Mutating a nanobody against archaeal elongation factor 1-beta

The target is elongation factor 1-beta from Archaea, possibly a single domain of it: MCVQSVVLRDHKGGMIMGDVAVHVRIMPESTDVDMNAVLEKVKEILGDKLKNAEIKPFVFGLKVVEAIFVVPDEEGVLDQEVEKLSKINGIQNVEVLEVSLV

The starting nanobody, numbered sequentially along its chain, is: QVQLQESGGGTVQPGGSLKLSCSAAPELYSRIDMMGWFRQAPGQEREFVAGISIGAGNTYYADSVKGRFTISRDNAMNAVYLQMNSVKAEDTAVYYCAAVLNLRRRGSDGKVDYWGQGTQVTVSS

In silico complex, binder last:
């Protein structure tokens, strides 16, 4: 990202290169997916990046995992984490609900 | 007024196939985030069968039908379909179309906003 590195964090402190908080919804492929196992895998994949995760009811009797994690605001970093989450066994897709500077 | 209309129900032999359709009024369809199918056998509660997101086309299935039923959508026809293959006696039920609107604005409250009137599927030899 052209803006992050150039503008300015260098000798003024770290506040110029911010982080982003990412809110995702992790969608199972069917009602039989063990969302507790998915939640544990999410914790494993995201590690220290993870700020909150919980299983929530969704439409049609499905359950989802909603998670908030923080990564550096750098090109490709968010997408890499979403890709890892999307490969959890039993997951149909990962929807990014919100991205906020922190 | 009829907002969702099912069709395609009938009698089918075990192991056979049947395709259900659900069409929505055009003004309603443009506002739907997810559509799906539920079913209800006599003396039982209505249960989820399959769902589809209208925008992205992501599909979701109950375990009991996974691998046998396929949900699809045709946005030009304002419709969703349920292809039922390898049907079993336990698939006998009234099948209801369901629609959920404004899911992102309402959060995850999960309520179905519109139901169809139902179409009977009977699996019998």
């Amino acid at each position: 990202m052209c803006v992050q590195s150039v503008v300015l964090r260098d000798h003024k402190g770290g506040m110029i290169m911010g982080d982003v908080a990412v809110h995702v919804r992790i969608m199972p492929e069917s009602t039989d997916v063990d969302m507790n196992a998915v939640l544990e895998k999410v914790k494993e994949i995201l590690g220290d990046k993870l700020k909150n995760a919980e299983i929530k009811p969704f439409v049609f009797g499905l359950k989802v995992v909603e998670a908030i994690f923080v990564v550096p605001d750098e090109e490709g970093v968010l997408d890499q984490e979403v890709e890892k989450l999307s490969k959890i066994n039993g997951i149909q897709n990962v929807e990014v609900l919100e991205v906020s500077l922190v | 007024q009829v907002q969702l209309q099912e069709s395609g129900g009938g009698t089918v032999q075990p192991g056979g196939s049947l395709k259900l359709s659900c069409s929505a009024a055009p003004e309603l369809y443009s506002r739907i985030d997810m559509m799906g199918w539920f079913r209800q056998a006599p003396g039982q509660e209505r249960e989820f069968v399959a769902g589809i997101s209208i925008g992205a086309g992501n599909t979701y299935y109950a375990d009991s039908v996974k691998g046998r039923f396929t949900i699809s959508r045709d946005n030009a026809m304002n419709a969703v379909y349920l292809q039922m293959n390898s049907v079993k006696a336990e698939d006998t039920a009234v099948y209801y179309c369901a629609a959920v609107l404004n899911l992102r604005r309402r959060g995850s409250d999960g309520k179905v906003d519109y139901w169809g009137q139902g179409t009977q599927v009977t699996v019998s030899s």

All structures and binding outcomes here are computed predictions, and none comes from an experiment.

What does T59->S do in the nanobody's CDR2? Predicted binding is essentially unchanged, and the starting design remains the reference. Both residues hydrogen-bond to target Q92 through the backbone, so threonine's extra methyl group appears dispensable.

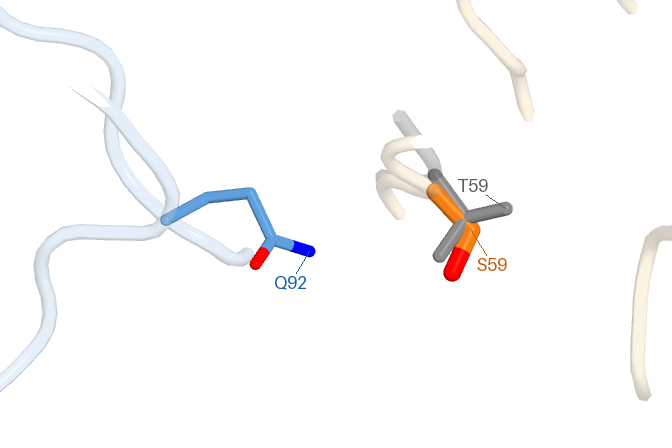
T59->S beside target Q92, with the old side chain gray, the new one orange and the target blue. In every panel, a dashed line is a polar contact in that particular model; the text follows the consensus of the predictions, so the two can differ.

How does T59->G/V100->M fare? The modelled interaction gets weaker, and the mutant has no reliable pose. In the reference, CDR3 residue V100 rests against target V59 and F60. A longer methionine might crowd them, or glycine might loosen the backbone that bonds to Q92, but the two effects cannot be separated.

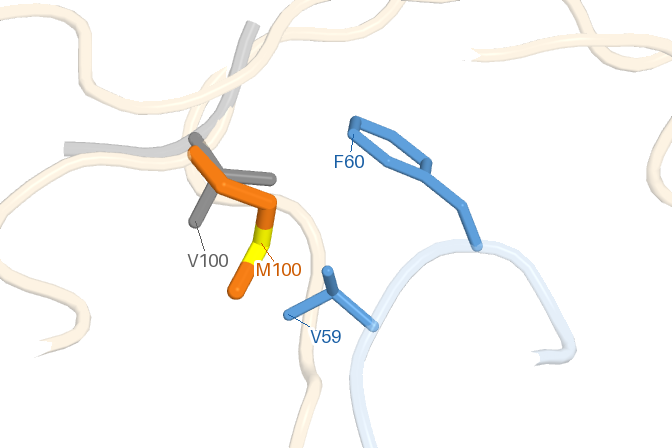
V100->M with target V59 and F60.

What about A56->S/N102->L, in CDR2 and CDR3? This is a poorer predicted binder, and its position on the target is uncertain. Neither original residue makes steady contact with the target, so the contacts offer no explanation.

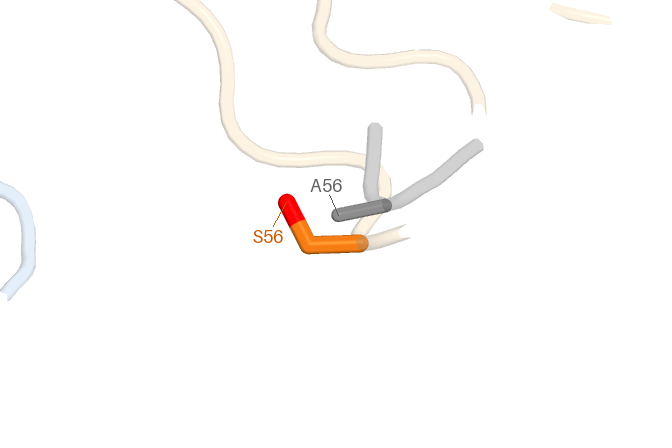
A56->S, with no target residue near enough to draw.

What happens with L103->V in CDR3? Predicted binding is improved, and this mutant becomes the reference. Valine lies against target F58 and V59, as leucine did, while framework K66 gains a hydrogen bond and close contact with target S30. The shorter, branched side chain may let the nanobody settle more snugly on this hydrophobic patch.

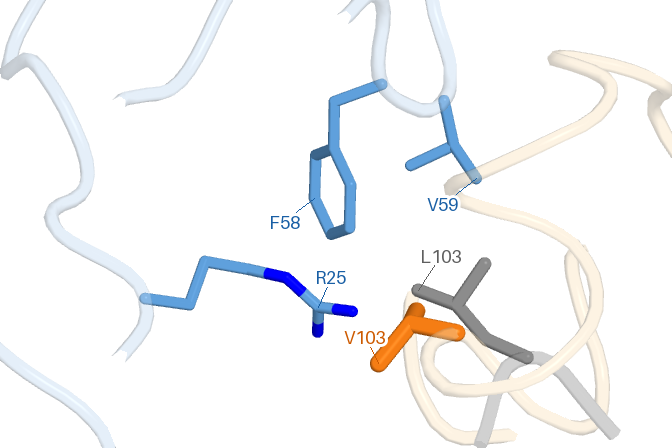
L103->V among target R25, F58 and V59.

How does S53->Q/K111->E compare? Predicted binding is reduced. In CDR2, Q53 reaches target E95 with a hydrogen bond that serine did not make, but the nanobody's K66 loses its bond to target S30. CDR3 position 111 has no steady contact with either charge. The new bond evidently does not offset whatever the pair costs.

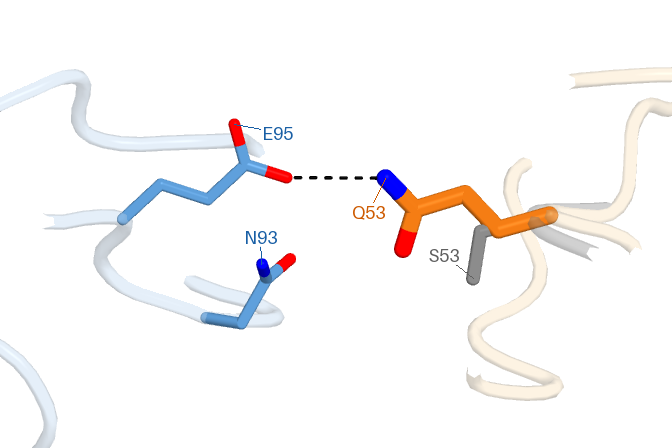
S53->Q near target N93 and E95.

What follows from Y60->N/V112->W? The modelled interaction gets much weaker, with no dependable placement of the nanobody. In the reference, CDR2 residue Y60 lies against target M27, L62 and Q92 and hydrogen-bonds to N93, while V112 in CDR3 touches target F60. Asparagine removes a broad ring and tryptophan adds considerable bulk, so either could be responsible.

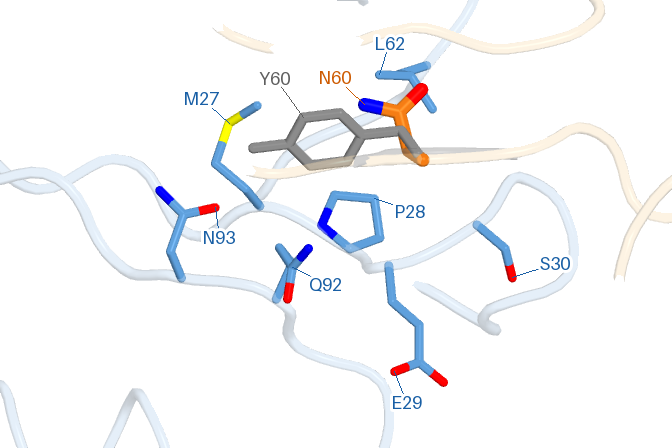
Y60->N laid onto the reference pose, with target residues including M27, L62, Q92 and N93.

And M34->V/G110->D, in CDR1 and CDR3? The result is a far poorer predicted binder. M34 spans target F58, V59 and F60, whereas valine reaches only V59 and F60. Position 110 goes from grazing target F58 to grazing G61. Elsewhere, the nanobody's Y60 shifts from Q92 and N93 toward F58, and K66 loses its bond to S30. Despite some new contacts, including a bond from its N58 to target N93, this rearranged fit seems less favorable.

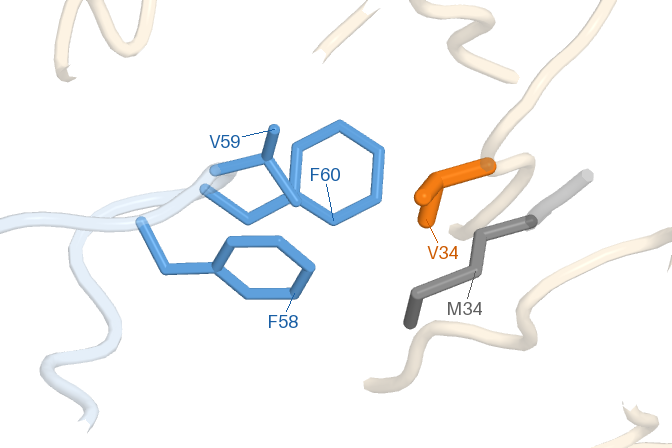
M34->V with target F58, V59 and F60.

What does R106->E do in CDR3? Predicted binding is greatly reduced, and the mutant cannot be placed with confidence. The arginine only brushes target V59, too little to explain the loss. Reversing the charge may disturb the loop or its electrostatics in this sequence.

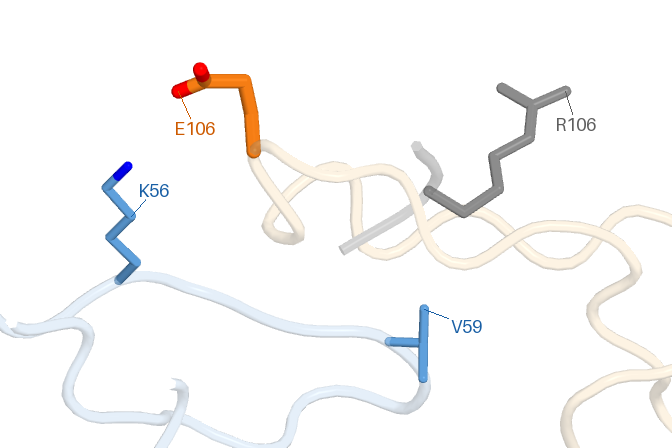
R106->E laid onto the reference pose, near target K56 and V59.

Where does T59->D/V103->I lead? The modelled interaction gets weaker. The nanobody's D59 keeps the backbone bond to target Q92 and adds another hydrogen bond to it. I103, however, touches F58 without valine's contact to target V59. Poorer hydrophobic fit is a plausible cause, though the aspartate may also contribute.

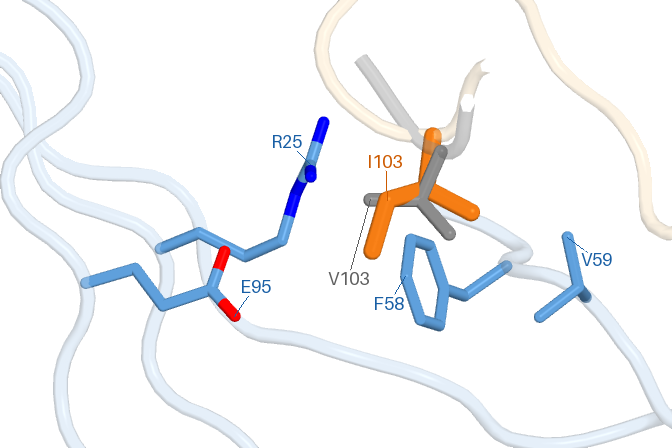
V103->I among target R25, F58, V59 and E95.

What is the effect of T59->H/G107->F? Predicted binding is reduced. Histidine loses the backbone bond to target Q92 and only skims Q92 and E29. In CDR3, G107 sits lightly against target P57, F58 and V59, but phenylalanine finds no steady partner. The nanobody's V103 gains a backbone bond to target R25, apparently without compensating.

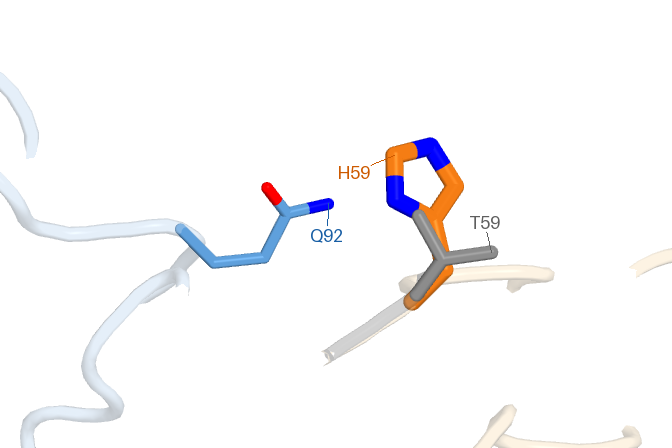
T59->H beside target Q92.

How does CDR3 respond to R104->N/D109->E? The modelled interaction gets stronger, and both mutations enter the reference. R104 only grazes target R25 and L97, whereas asparagine hydrogen-bonds to R25 and removes a positive charge from beside it. E109, one carbon longer than aspartate, reaches target P57, where D109 had no steady contact. Either or both could account for the gain.

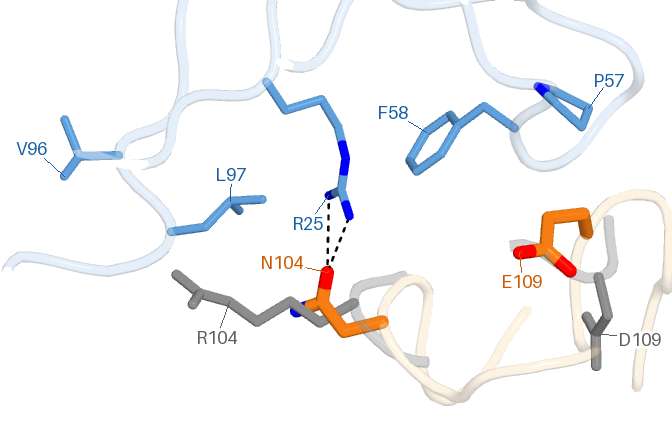
R104->N/D109->E with target residues including R25, P57 and F58.

What comes of N58->S/N104->D? This mutant is a much poorer predicted binder. D104 turns the hydrogen bond with target R25 into a salt bridge, but in CDR2 the smaller S58 largely gives up asparagine's contact with target Q92 and N93. The nanobody's Y60 gains contact with P28 yet loses its bond to N93, and K66 loses its bond to S30. These losses may outweigh the charge pairing.

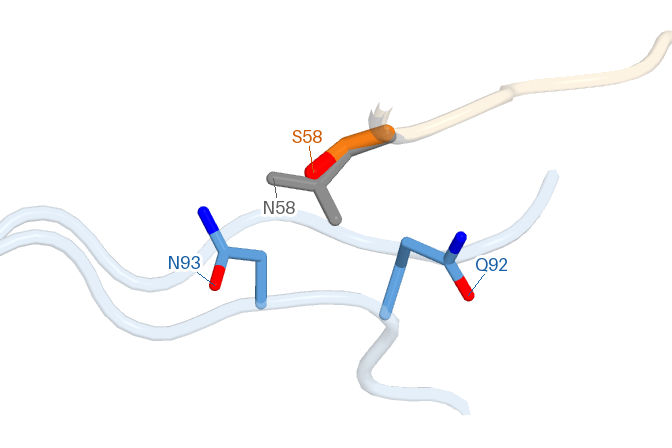
N58->S beside target Q92 and N93.

How does V103->M/E109->F perform? Predicted binding drops sharply. M103 still lies against target F58 and V59, and F109 touches F58 as well as P57, so the contacts do not explain the drop. Extra bulk or the lost negative charge might alter the loop.

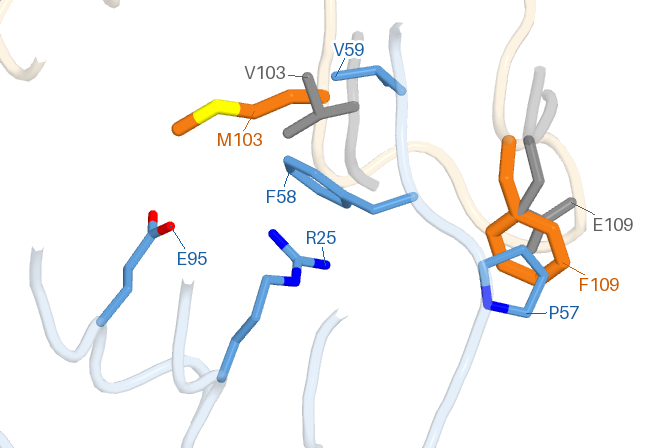
V103->M/E109->F with target residues including P57, F58 and V59.

What happens when T59->S/R106->E is applied? Predicted binding is improved, and the pair is carried into the reference. S59 preserves the backbone bond to target Q92, and position 106 has no steady contact before or after, leaving the gain unexplained. Singly, in earlier references, T59->S was neutral and R106->E strongly unfavorable. Their effects therefore seem to depend on context, perhaps on the intervening changes at 104 and 109.

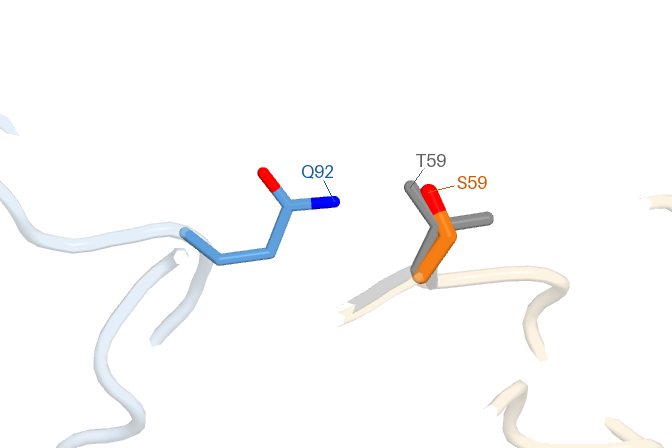
T59->S beside target Q92.

What does N102->L do alone? The modelled interaction gets far weaker, and no trustworthy pose emerges. N102 has no steady target contact, so it may instead support the shape of CDR3. The same mutation could also explain the earlier result for A56->S/N102->L.

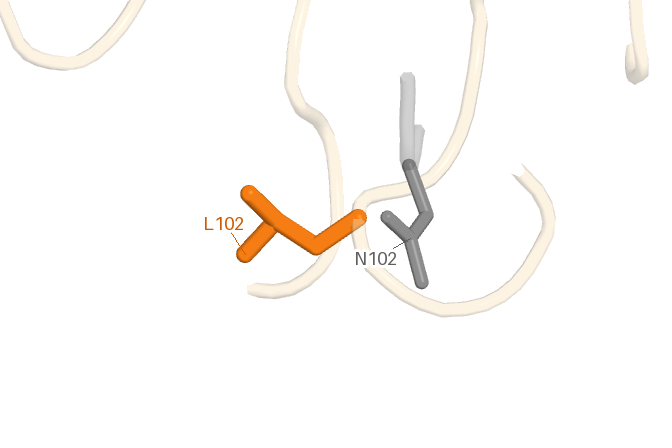
N102->L, with no target residue within drawing distance.

And Y60->N by itself? Predicted binding is greatly reduced. Asparagine keeps contact with target L62 and bonds to the backbone of P28, but gives up M27, Q92 and N93, and neighboring S59 loses its bond to Q92. New contacts from the nanobody's F48 to L62 and from G110 to the F58 backbone do not make up for this. Tyrosine's ring and hydroxyl appear to hold this side of the interface together.

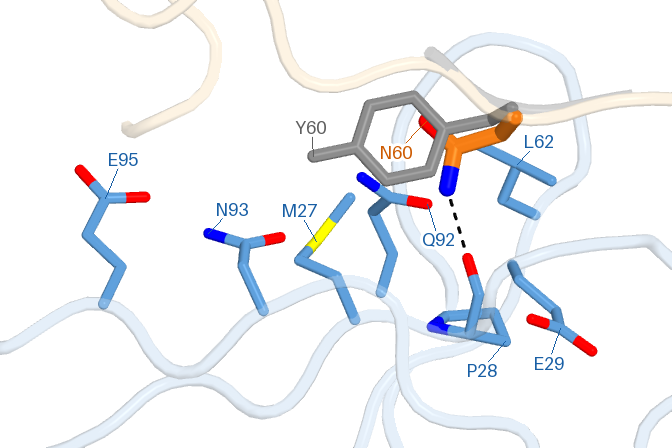
Y60->N among target residues including M27, P28, L62, Q92 and N93.

What does G36->A change in CDR1? Predicted binding stays about the same, so the reference stands. Alanine's methyl group rests on target F60, which glycine only brushed, and framework F48 gains contact with target L62. There seems to be room for the methyl but little to gain from it.

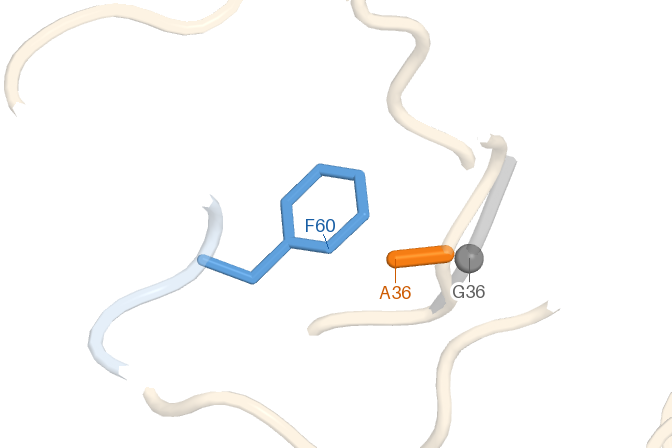
G36->A beside target F60.

Which design comes out best overall? It carries T59->S/L103->V/R104->N/R106->E/D109->E and is a far better predicted binder than the start, with a confidently modelled interface.

Its sequence is: QVQLQESGGGTVQPGGSLKLSCSAAPELYSRIDMMGWFRQAPGQEREFVAGISIGAGNSYYADSVKGRFTISRDNAMNAVYLQMNSVKAEDTAVYYCAAVLNVNREGSEGKVDYWGQGTQVTVSS

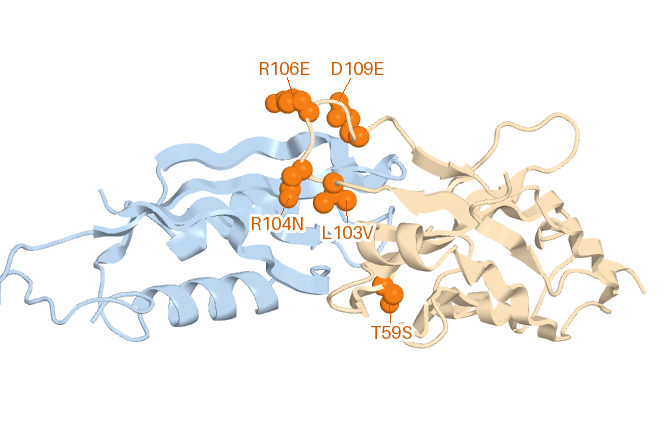
The final complex, with the target pale blue, the nanobody pale orange and side chains that differ from the start as orange spheres.

What does this target want from a binder? The predictions favor close hydrophobic cover for target F58, V59 and F60. The nanobody's M34, F38, F48, V100, V103 and V112 supply it, with compact valine preferred to leucine at 103. Nearby, they favor neutral, polar N104 against target R25 and E109 against P57 and F58, though these were introduced together.

On the other side, they favor tyrosine at nanobody position 60, spanning target M27, L62, Q92 and N93, flanked by N58 and a small serine or threonine at 59. Framework Y61, D63 and K66, never mutated here, hold the target's E29 to D32 loop through backbone bonds, a hydrogen bond to S30 and a salt bridge to D32.

The predictions disfavor shrinking the nanobody's Y60 to asparagine or replacing N102 with leucine. Mutants with larger side chains at 100, 103, 107 or 112 also fare worse, although each carries a second change. An added hydrogen bond or salt bridge is no assurance of better predicted binding when existing contacts are lost, and glutamate at 106 is favored only in the later sequence context.